# Side-chain replacements in a nanobody against a Chloroflexota calcium-binding protein

The target was a calcium-binding protein from a Chloroflexota bacterium, or possibly one domain of it.

Target sequence: MDETRLKSLLGEAIAHCYDEEDEFWAIFSALVGRVSYPLQVRIEGEEAILVGMDGAASAPEVGVMARVQRGTEEVVVLLDNVEVVTGDPGSLAWLEVYRYWRGGGR

Starting nanobody, numbered sequentially along the chain: QVQLVESGGGLVQAGGSLRLSCAASGSIGSIFMMGWYRQAPGKQRDFLAVIFSDGGTRYADSVKGRFTISRDNAKNTAYLQMNSLKVEDTAVYYCAAVVDPAIFIRYWGQGTQVTVSS

Structure prediction before any mutation:
């Protein structure tokens, strides 16, 4: 996705935010609401299913924590470490927006 | 469509406690997240706490251990229990809510004044 579109999507999510912590929670909302769960992913090279985000475990100083089904158990992992295997373009776009914002993009 | 009304503000001595309430109204079902912010004169509005529909909570470092956010989903109401209040906690306290996480609209209340005297 080009940077112009990334900035447009990011701007939509954070338009009315007052500070970076506020931006984090707005982007967290977008990840919960705009990503079409479940998605097939990999964690450390192993296949798993991304089933949601975990608000209680997520924090601006940590990052977004993802809820991932691995076999019969659900684990909570840092979203930065989740590799998407397949997903619809809209879900992939919002995950890319998060990584862009995470890396200092505005 | 969605209205937030804060209550419970007032004058309190340092070391005291207050409980703020934020009631959401409108035909909205469940609310994805509710949060508390504050703004002191001449300062930016600061994040304090957030509570999610699943019960998860987060706090700003400046209030961790002193403030507790909770919610009653049946009443669409969030609460902020504020203990060990300090003069620097003096501010207008605002409630915010996000109803549908797919819609990037955060609703705000009118604010309630909290004044902590020494």
């Amino acid at each position: 996705m080009d940077e112009t579109r990334l900035k447009s999507l990011l701007g939509e999510a954070i338009a009315h935010c007052y500070d970076e912590e506020d931006e984090f929670w707005a982007i967290f909302s977008a990840l919960v609401g705009r990503v079409s769960y479940p998605l097939q992913v990999r964690i450390e090279g192993e296949e798993a299913i991304l089933v949601g985000m975990d608000g209680a475990a997520s924090a601006p100083e940590v990052g977004v924590m993802a809820r991932v089904q691995r076999g019969t158990e659900e684990v909570v992992v840092l979203l930065d470490n989740v590799e998407v295997v397949t997903g619809d373009p809209g879900s992939l776009a919002w995950l890319e927006v998060y990584r862009y914002w995470r890396g200092g993009g505005r | 469509q969605v209205q937030l009304v804060e209550s419970g503000g007032g004058l309190v001595q340092a070391g005291g406690s207050l409980r703020l309430s934020c009631a959401a109204s409108g035909s909205i079902g469940s609310i994805f997240m509710m949060g508390w912010y504050r703004q002191a004169p001449g300062k930016q509005r600061d994040f304090l706490a957030v509570i999610f529909s699943d019960g998860g909570t987060r706090y700003a470092d400046s209030v961790k251990g002193r403030f507790t956010i909770s919610r009653d989903n049946a009443k669409n109401t969030a609460y902020l229990q504020m203990n060990s209040l300090k003069v620097e906690d003096t501010a207008v306290y605002y409630c915010a809510a996000v109803v549908d996480p797919a819609i990037f609209i955060r609703y705000w209340g009118q604010g309630t004044q909290v004044t902590v005297s020494s």

All structures and outcomes below were computed predictions, and none was tested experimentally.

## Design 1: R106Q

In the modelling, R106Q appeared to compromise binding. Arg106, in the binder's CDR3, had formed a salt bridge with target Asp22 and a hydrogen bond to the backbone of target His16. With glutamine, the complex could not be placed reliably. A shorter, neutral side chain cannot form the salt bridge, which probably contributed to the loss. The starting nanobody remained the working design.

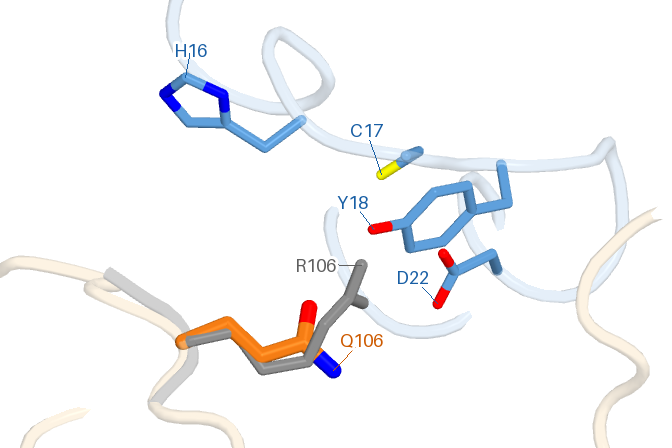
R106Q overlaid on the earlier pose near His16 and Asp22, with the old side chain in gray, the new one in orange and target residues in blue. Here and below, any dashes link polar atoms that lie close in one sampled model; the text counts only contacts that most of the models share.

## Design 2: A102P

Introduced into the working design, A102P was predicted to impair binding. Ala102 of CDR3 had rested against target Gly33 and made a backbone hydrogen bond to target Arg34. The variant gave no dependable binding geometry. Proline lacks an amide hydrogen and restricts the backbone, either of which could have disturbed this close approach. Alanine was retained.

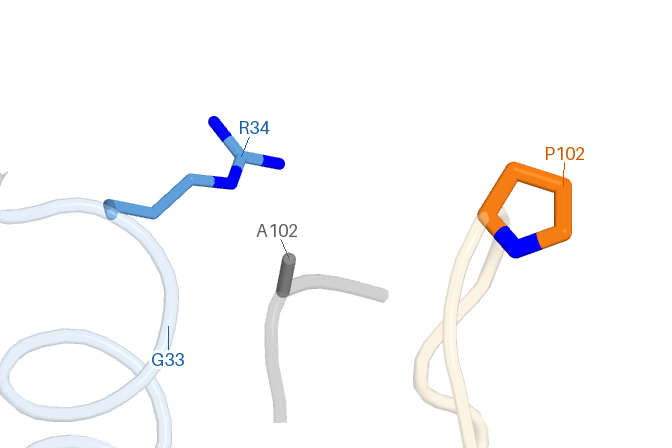
A102P overlaid on the earlier pose, beside target Gly33 and Arg34.

## Design 3: F104L

The F104L change seemed to help predicted binding. Phe104 of CDR3 had sat among target Glu12, Ala13, Ala30, Arg34 and Trp94. Leucine kept all of these contacts except Ala13, while binder Pro101 lost touch with target Val32. Since no contact was gained, a smaller, branched hydrophobic group may simply have fitted the site more comfortably than a rigid ring. F104L entered the working design.

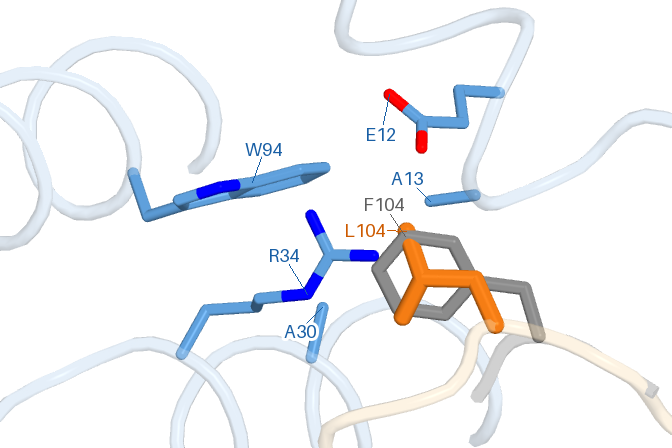
F104L among target Glu12, Ala13, Ala30, Arg34 and Trp94.

## Design 4: R58K

R58K yielded a binder expected to grip the target less firmly than the working design. Arg58 of CDR2 had lain against target Trp25 and formed a salt bridge with target Glu61. Lysine contacted Trp25 and Ala56 and hydrogen-bonded to the backbone of target Ala56 and Ser58, but the salt bridge was gone. The new bonds apparently did not compensate for losing that pairing or arginine's flat guanidinium group. Lysine was not adopted.

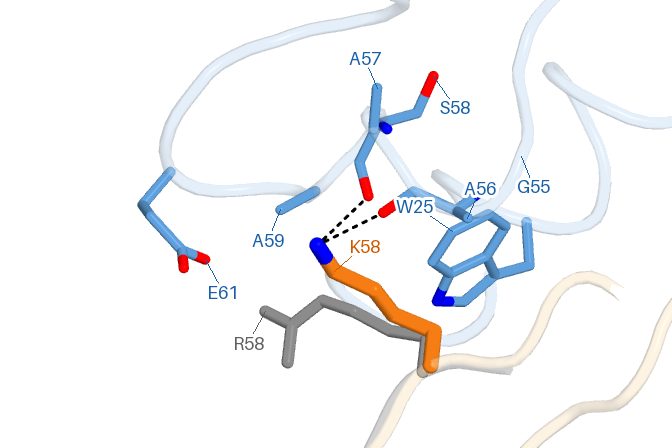
R58K with target Trp25, Ala56, Ser58 and Glu61.

## Design 5: P101S

With P101S, the computed interface was far poorer than that of the working design. Pro101 of CDR3 had nestled against Ser29 and Gly33 on a target helix, whereas the serine variant found no convincing placement. Serine is more polar and flexible, so it may have both weakened the packing and loosened the loop. Proline stayed.

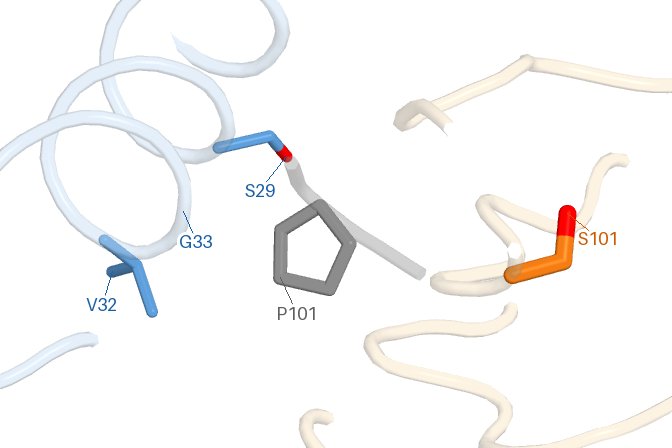
P101S overlaid on the earlier pose, near target Ser29, Val32 and Gly33.

## Design 6: R58H

According to the model, R58H likely enhanced binding. Histidine gave up arginine's salt bridge with target Glu61, kept the contact with Trp25 and added packing against target Ala59 and Pro60. The salt bridge was therefore dispensable. Taken with the lysine result, this suggested that a flat group near Trp25 mattered more than positive charge. R58H was carried forward alongside F104L.

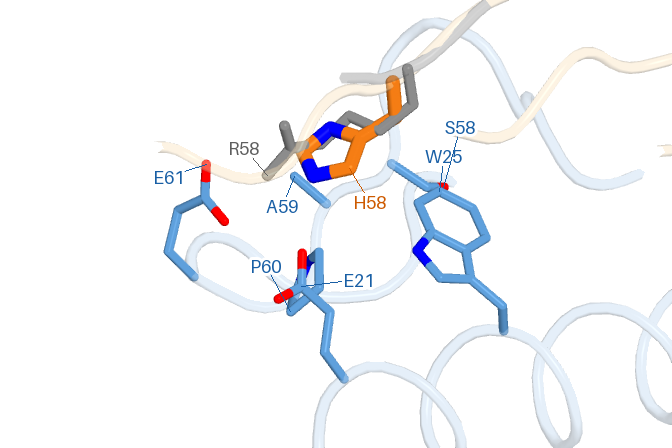
R58H with target Trp25, Ala59, Pro60 and Glu61.

## Design 7: Y59F

In the calculations, Y59F appeared to be neutral for binding. Neither tyrosine nor phenylalanine at this CDR2 position made a persistent contact with the target, so removing the hydroxyl group presumably cost the interface nothing. The working design kept Tyr59.

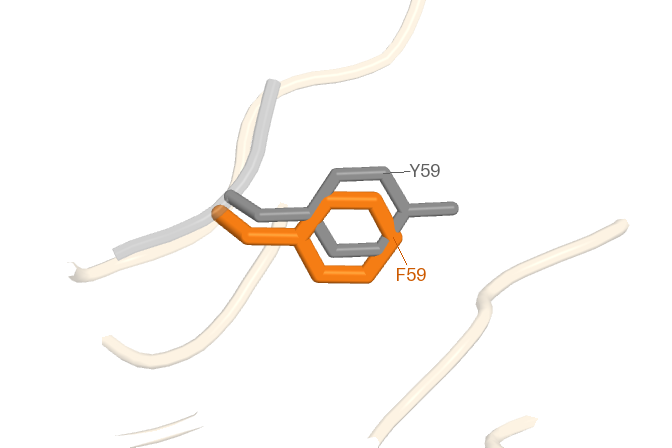
Y59F, with no target residue near enough to be drawn.

## Design 8: F32W

Swapped into the working design, F32W reduced predicted binding. Phe32 of CDR1 had packed against target Phe28, Ser29 and Val32, and tryptophan touched the same residues. The contacts thus did not explain the decline, although the larger ring may have fitted this mostly nonpolar patch less well. Phenylalanine was kept.

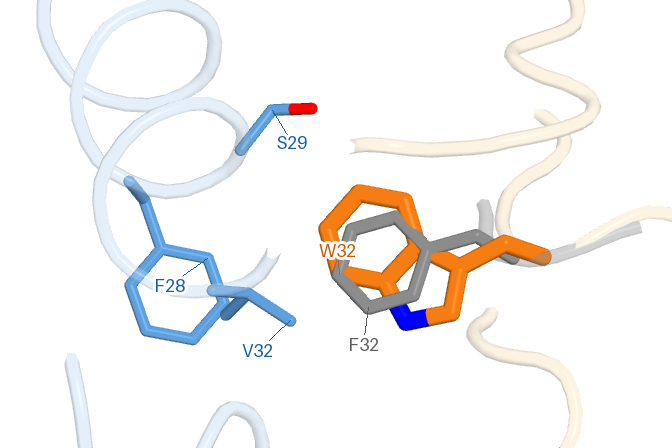
F32W against target Phe28, Ser29 and Val32.

## Design 9: P101Y

The P101Y change seemed to hurt modelled binding badly. In the current working design, Pro101 touched target Ser29, Val32 and Gly33. With tyrosine, the position of the nanobody became uncertain. A large ring may have crowded the helix and, like serine, could not supply proline's backbone constraint. The replacement was discarded.

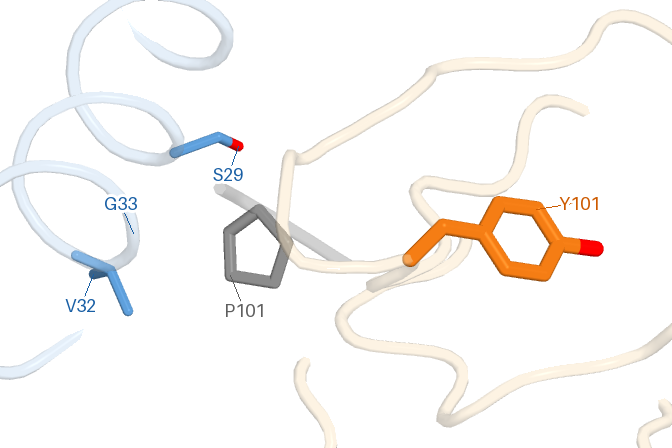
P101Y overlaid on the earlier pose, near target Ser29, Val32 and Gly33.

## Design 10: L104D

L104D produced a binder predicted to hold the target far less firmly. Leu104 had packed against target Glu12, Ala30, Arg34 and Trp94, and no reliable complex emerged with aspartate. Although Arg34 offered a possible charge partner, a carboxylate was probably ill suited to lying against Ala30 and Trp94, and may have been repelled by Glu12. Leucine remained.

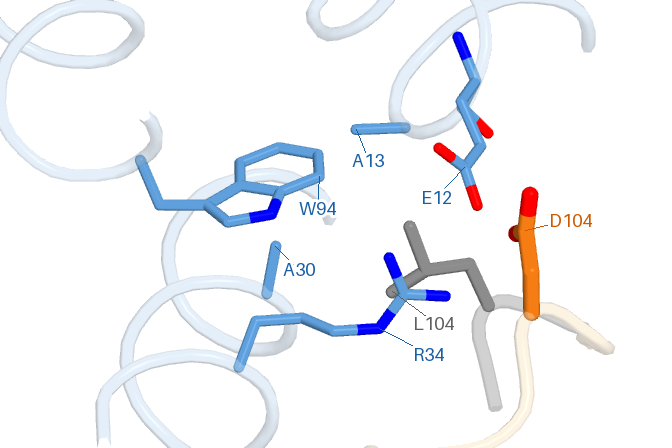
L104D overlaid on the earlier pose, among target Glu12, Ala30, Arg34 and Trp94.

## Design 11: P101R

The predicted interface for P101R was much worse than that of the working design. Proline's contacts with target Ser29, Val32 and Gly33 gave way to a complex with no well-defined arrangement. Those residues offered no negative charge to pair with arginine, and the loop had again lost its rigid ring, which plausibly accounted for the result. Pro101 was retained.

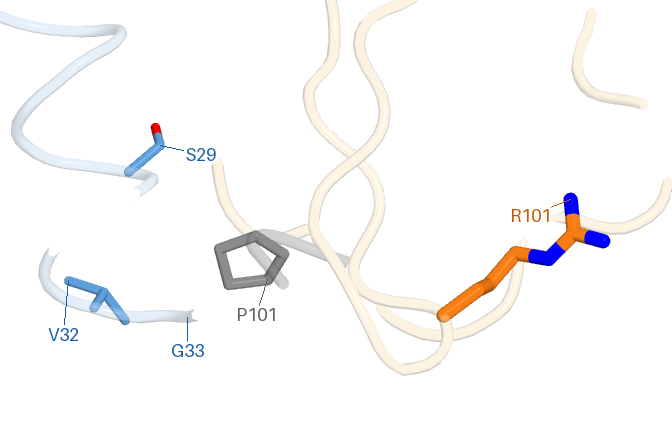
P101R overlaid on the earlier pose, near target Ser29, Val32 and Gly33.

## Design 12: L104P

By the model's account, L104P likely diminished binding severely. Leucine had reached target Glu12, Ala30, Arg34 and Trp94, whereas the proline variant could not be docked with confidence. Proline is nonpolar, but its ring folds back onto the backbone, so it probably failed to fill the site and may have distorted CDR3. The working design was unchanged.

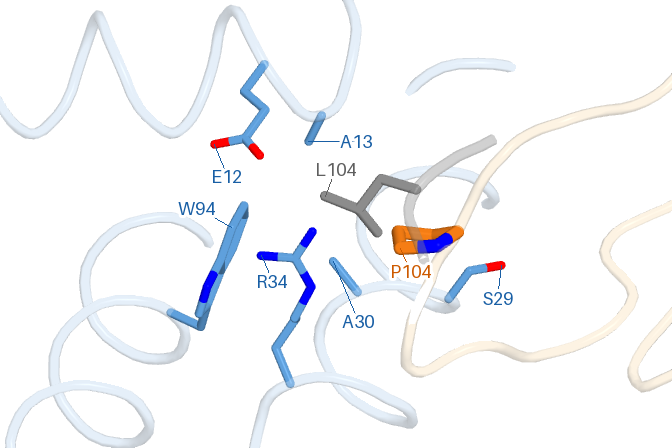
L104P with target Glu12, Ala30, Arg34 and Trp94.

## Design 13: R106G

In the modelling, R106G appeared to compromise binding heavily. Glycine removed the side chain that had paired with target Asp22, and with no credible placement of the variant, the hydrogen bond to target His16 could not be recovered either. Together with R106Q, this suggested that arginine's reach and charge anchored this part of CDR3, with glycine's flexibility perhaps adding to the penalty. Arg106 stayed.

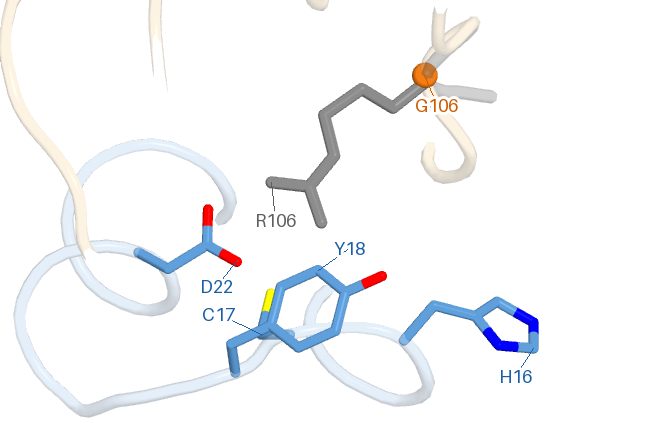
R106G overlaid on the earlier pose, near target His16 and Asp22.

## Design 14: F52L

Placed in the working design, F52L boosted predicted binding. Phe52 of CDR2 had packed against target Trp25, Phe28 and Gly55, and leucine kept the same partners. The contacts alone did not account for the gain, though a smaller aliphatic group may have settled more easily beside the target's aromatic rings. F52L joined F104L and R58H in the working design.

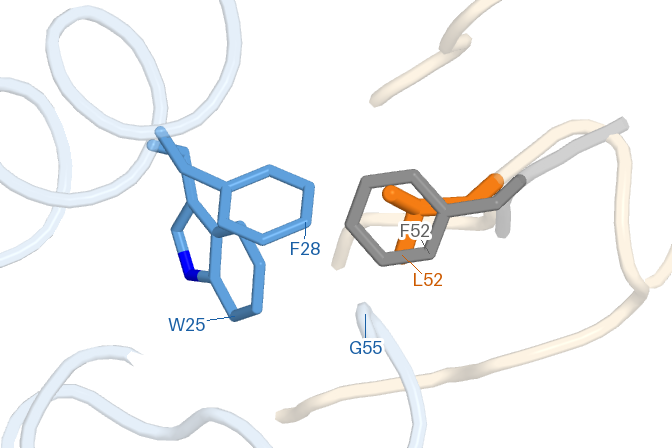
F52L against target Trp25, Phe28 and Gly55.

## Design 15: L104G

The L104G change seemed to do great harm to computed binding. Leucine had contacted target Glu12, Ala30, Arg34 and Trp94, while glycine made no lasting contact with the target. As with aspartate and proline, the likely cause was the absence of a hydrophobic side chain long enough to occupy the site. Leu104 was kept.

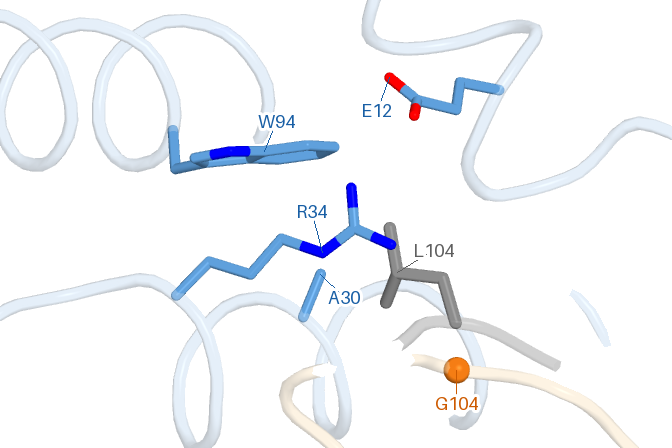
L104G with target Glu12, Ala30, Arg34 and Trp94.

## Design 16: P101Q

P101Q gave a binder expected to grip the target far more weakly than the working design. Pro101 had rested on target Ser29 and Gly33, and the glutamine variant settled into no trustworthy orientation. Small, aromatic, charged and amide side chains had all fared poorly here, pointing to a need for proline's compact shape or backbone constraint. The replacement was not adopted.

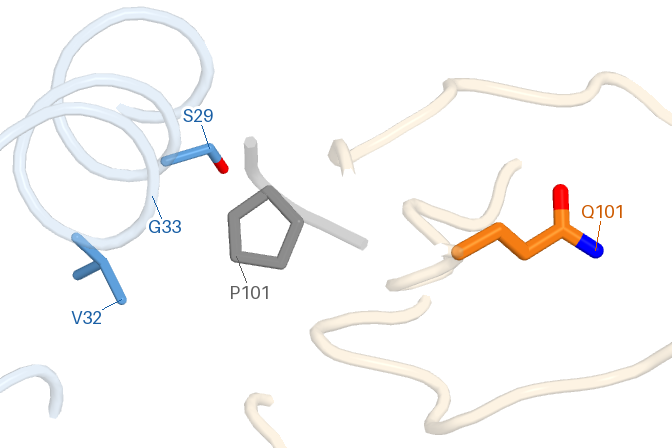
P101Q overlaid on the earlier pose, near target Ser29, Val32 and Gly33.

## Final design

The best design overall carried F52L + R58H + F104L. It was predicted to bind far better than the starting nanobody, and its interface was modelled with confidence.

Final sequence: QVQLVESGGGLVQAGGSLRLSCAASGSIGSIFMMGWYRQAPGKQRDFLAVILSDGGTHYADSVKGRFTISRDNAKNTAYLQMNSLKVEDTAVYYCAAVVDPAILIRYWGQGTQVTVSS

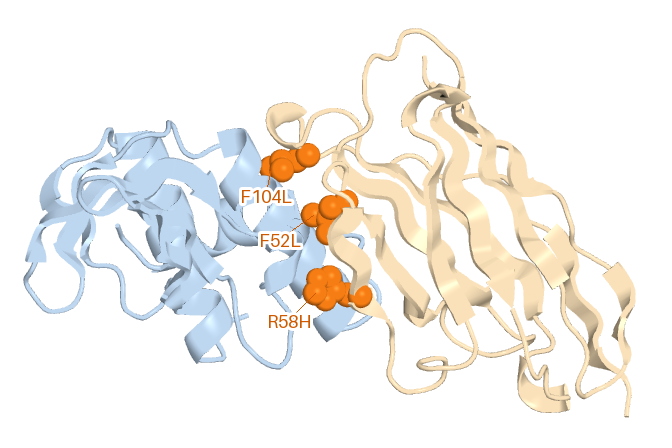
The whole final complex, with the target in pale blue, the binder in pale orange and the side chains that differ from the start as orange spheres.

## What the predictions favored against this target

The predictions favored moderately sized side chains along the target helix running from Trp25 to Arg34. Target Trp25 was a hub, contacted in the final design by binder Met33, Phe47, Val50, Leu52 and His58. Leucine was preferred to phenylalanine at binder position 52, and phenylalanine to tryptophan at position 32. Position 58 did best with histidine, even though its contacts with target Ala59 and Pro60 did not persist in the final complex.

CDR3 was sensitive to change. The predictions favored proline at 101 and alanine at 102, close against target Gly33, and leucine at 104, beside target Ala30 and Trp94. At 106 they favored arginine, which engaged target Asp22 and the His16 backbone.

The binder's framework also contributed, with Tyr37 hydrogen-bonding to target Asp22 and Gln44, Arg45 and Trp108 contacting target Tyr18. Binder Asp46 remained near the like-charged target Asp19. None of these framework positions was varied, so their importance was untested.

The modelling argued against replacing Pro101 or Arg106, placing proline at 102, using lysine at 58, enlarging the ring at 32, and putting aspartate, proline or glycine at 104.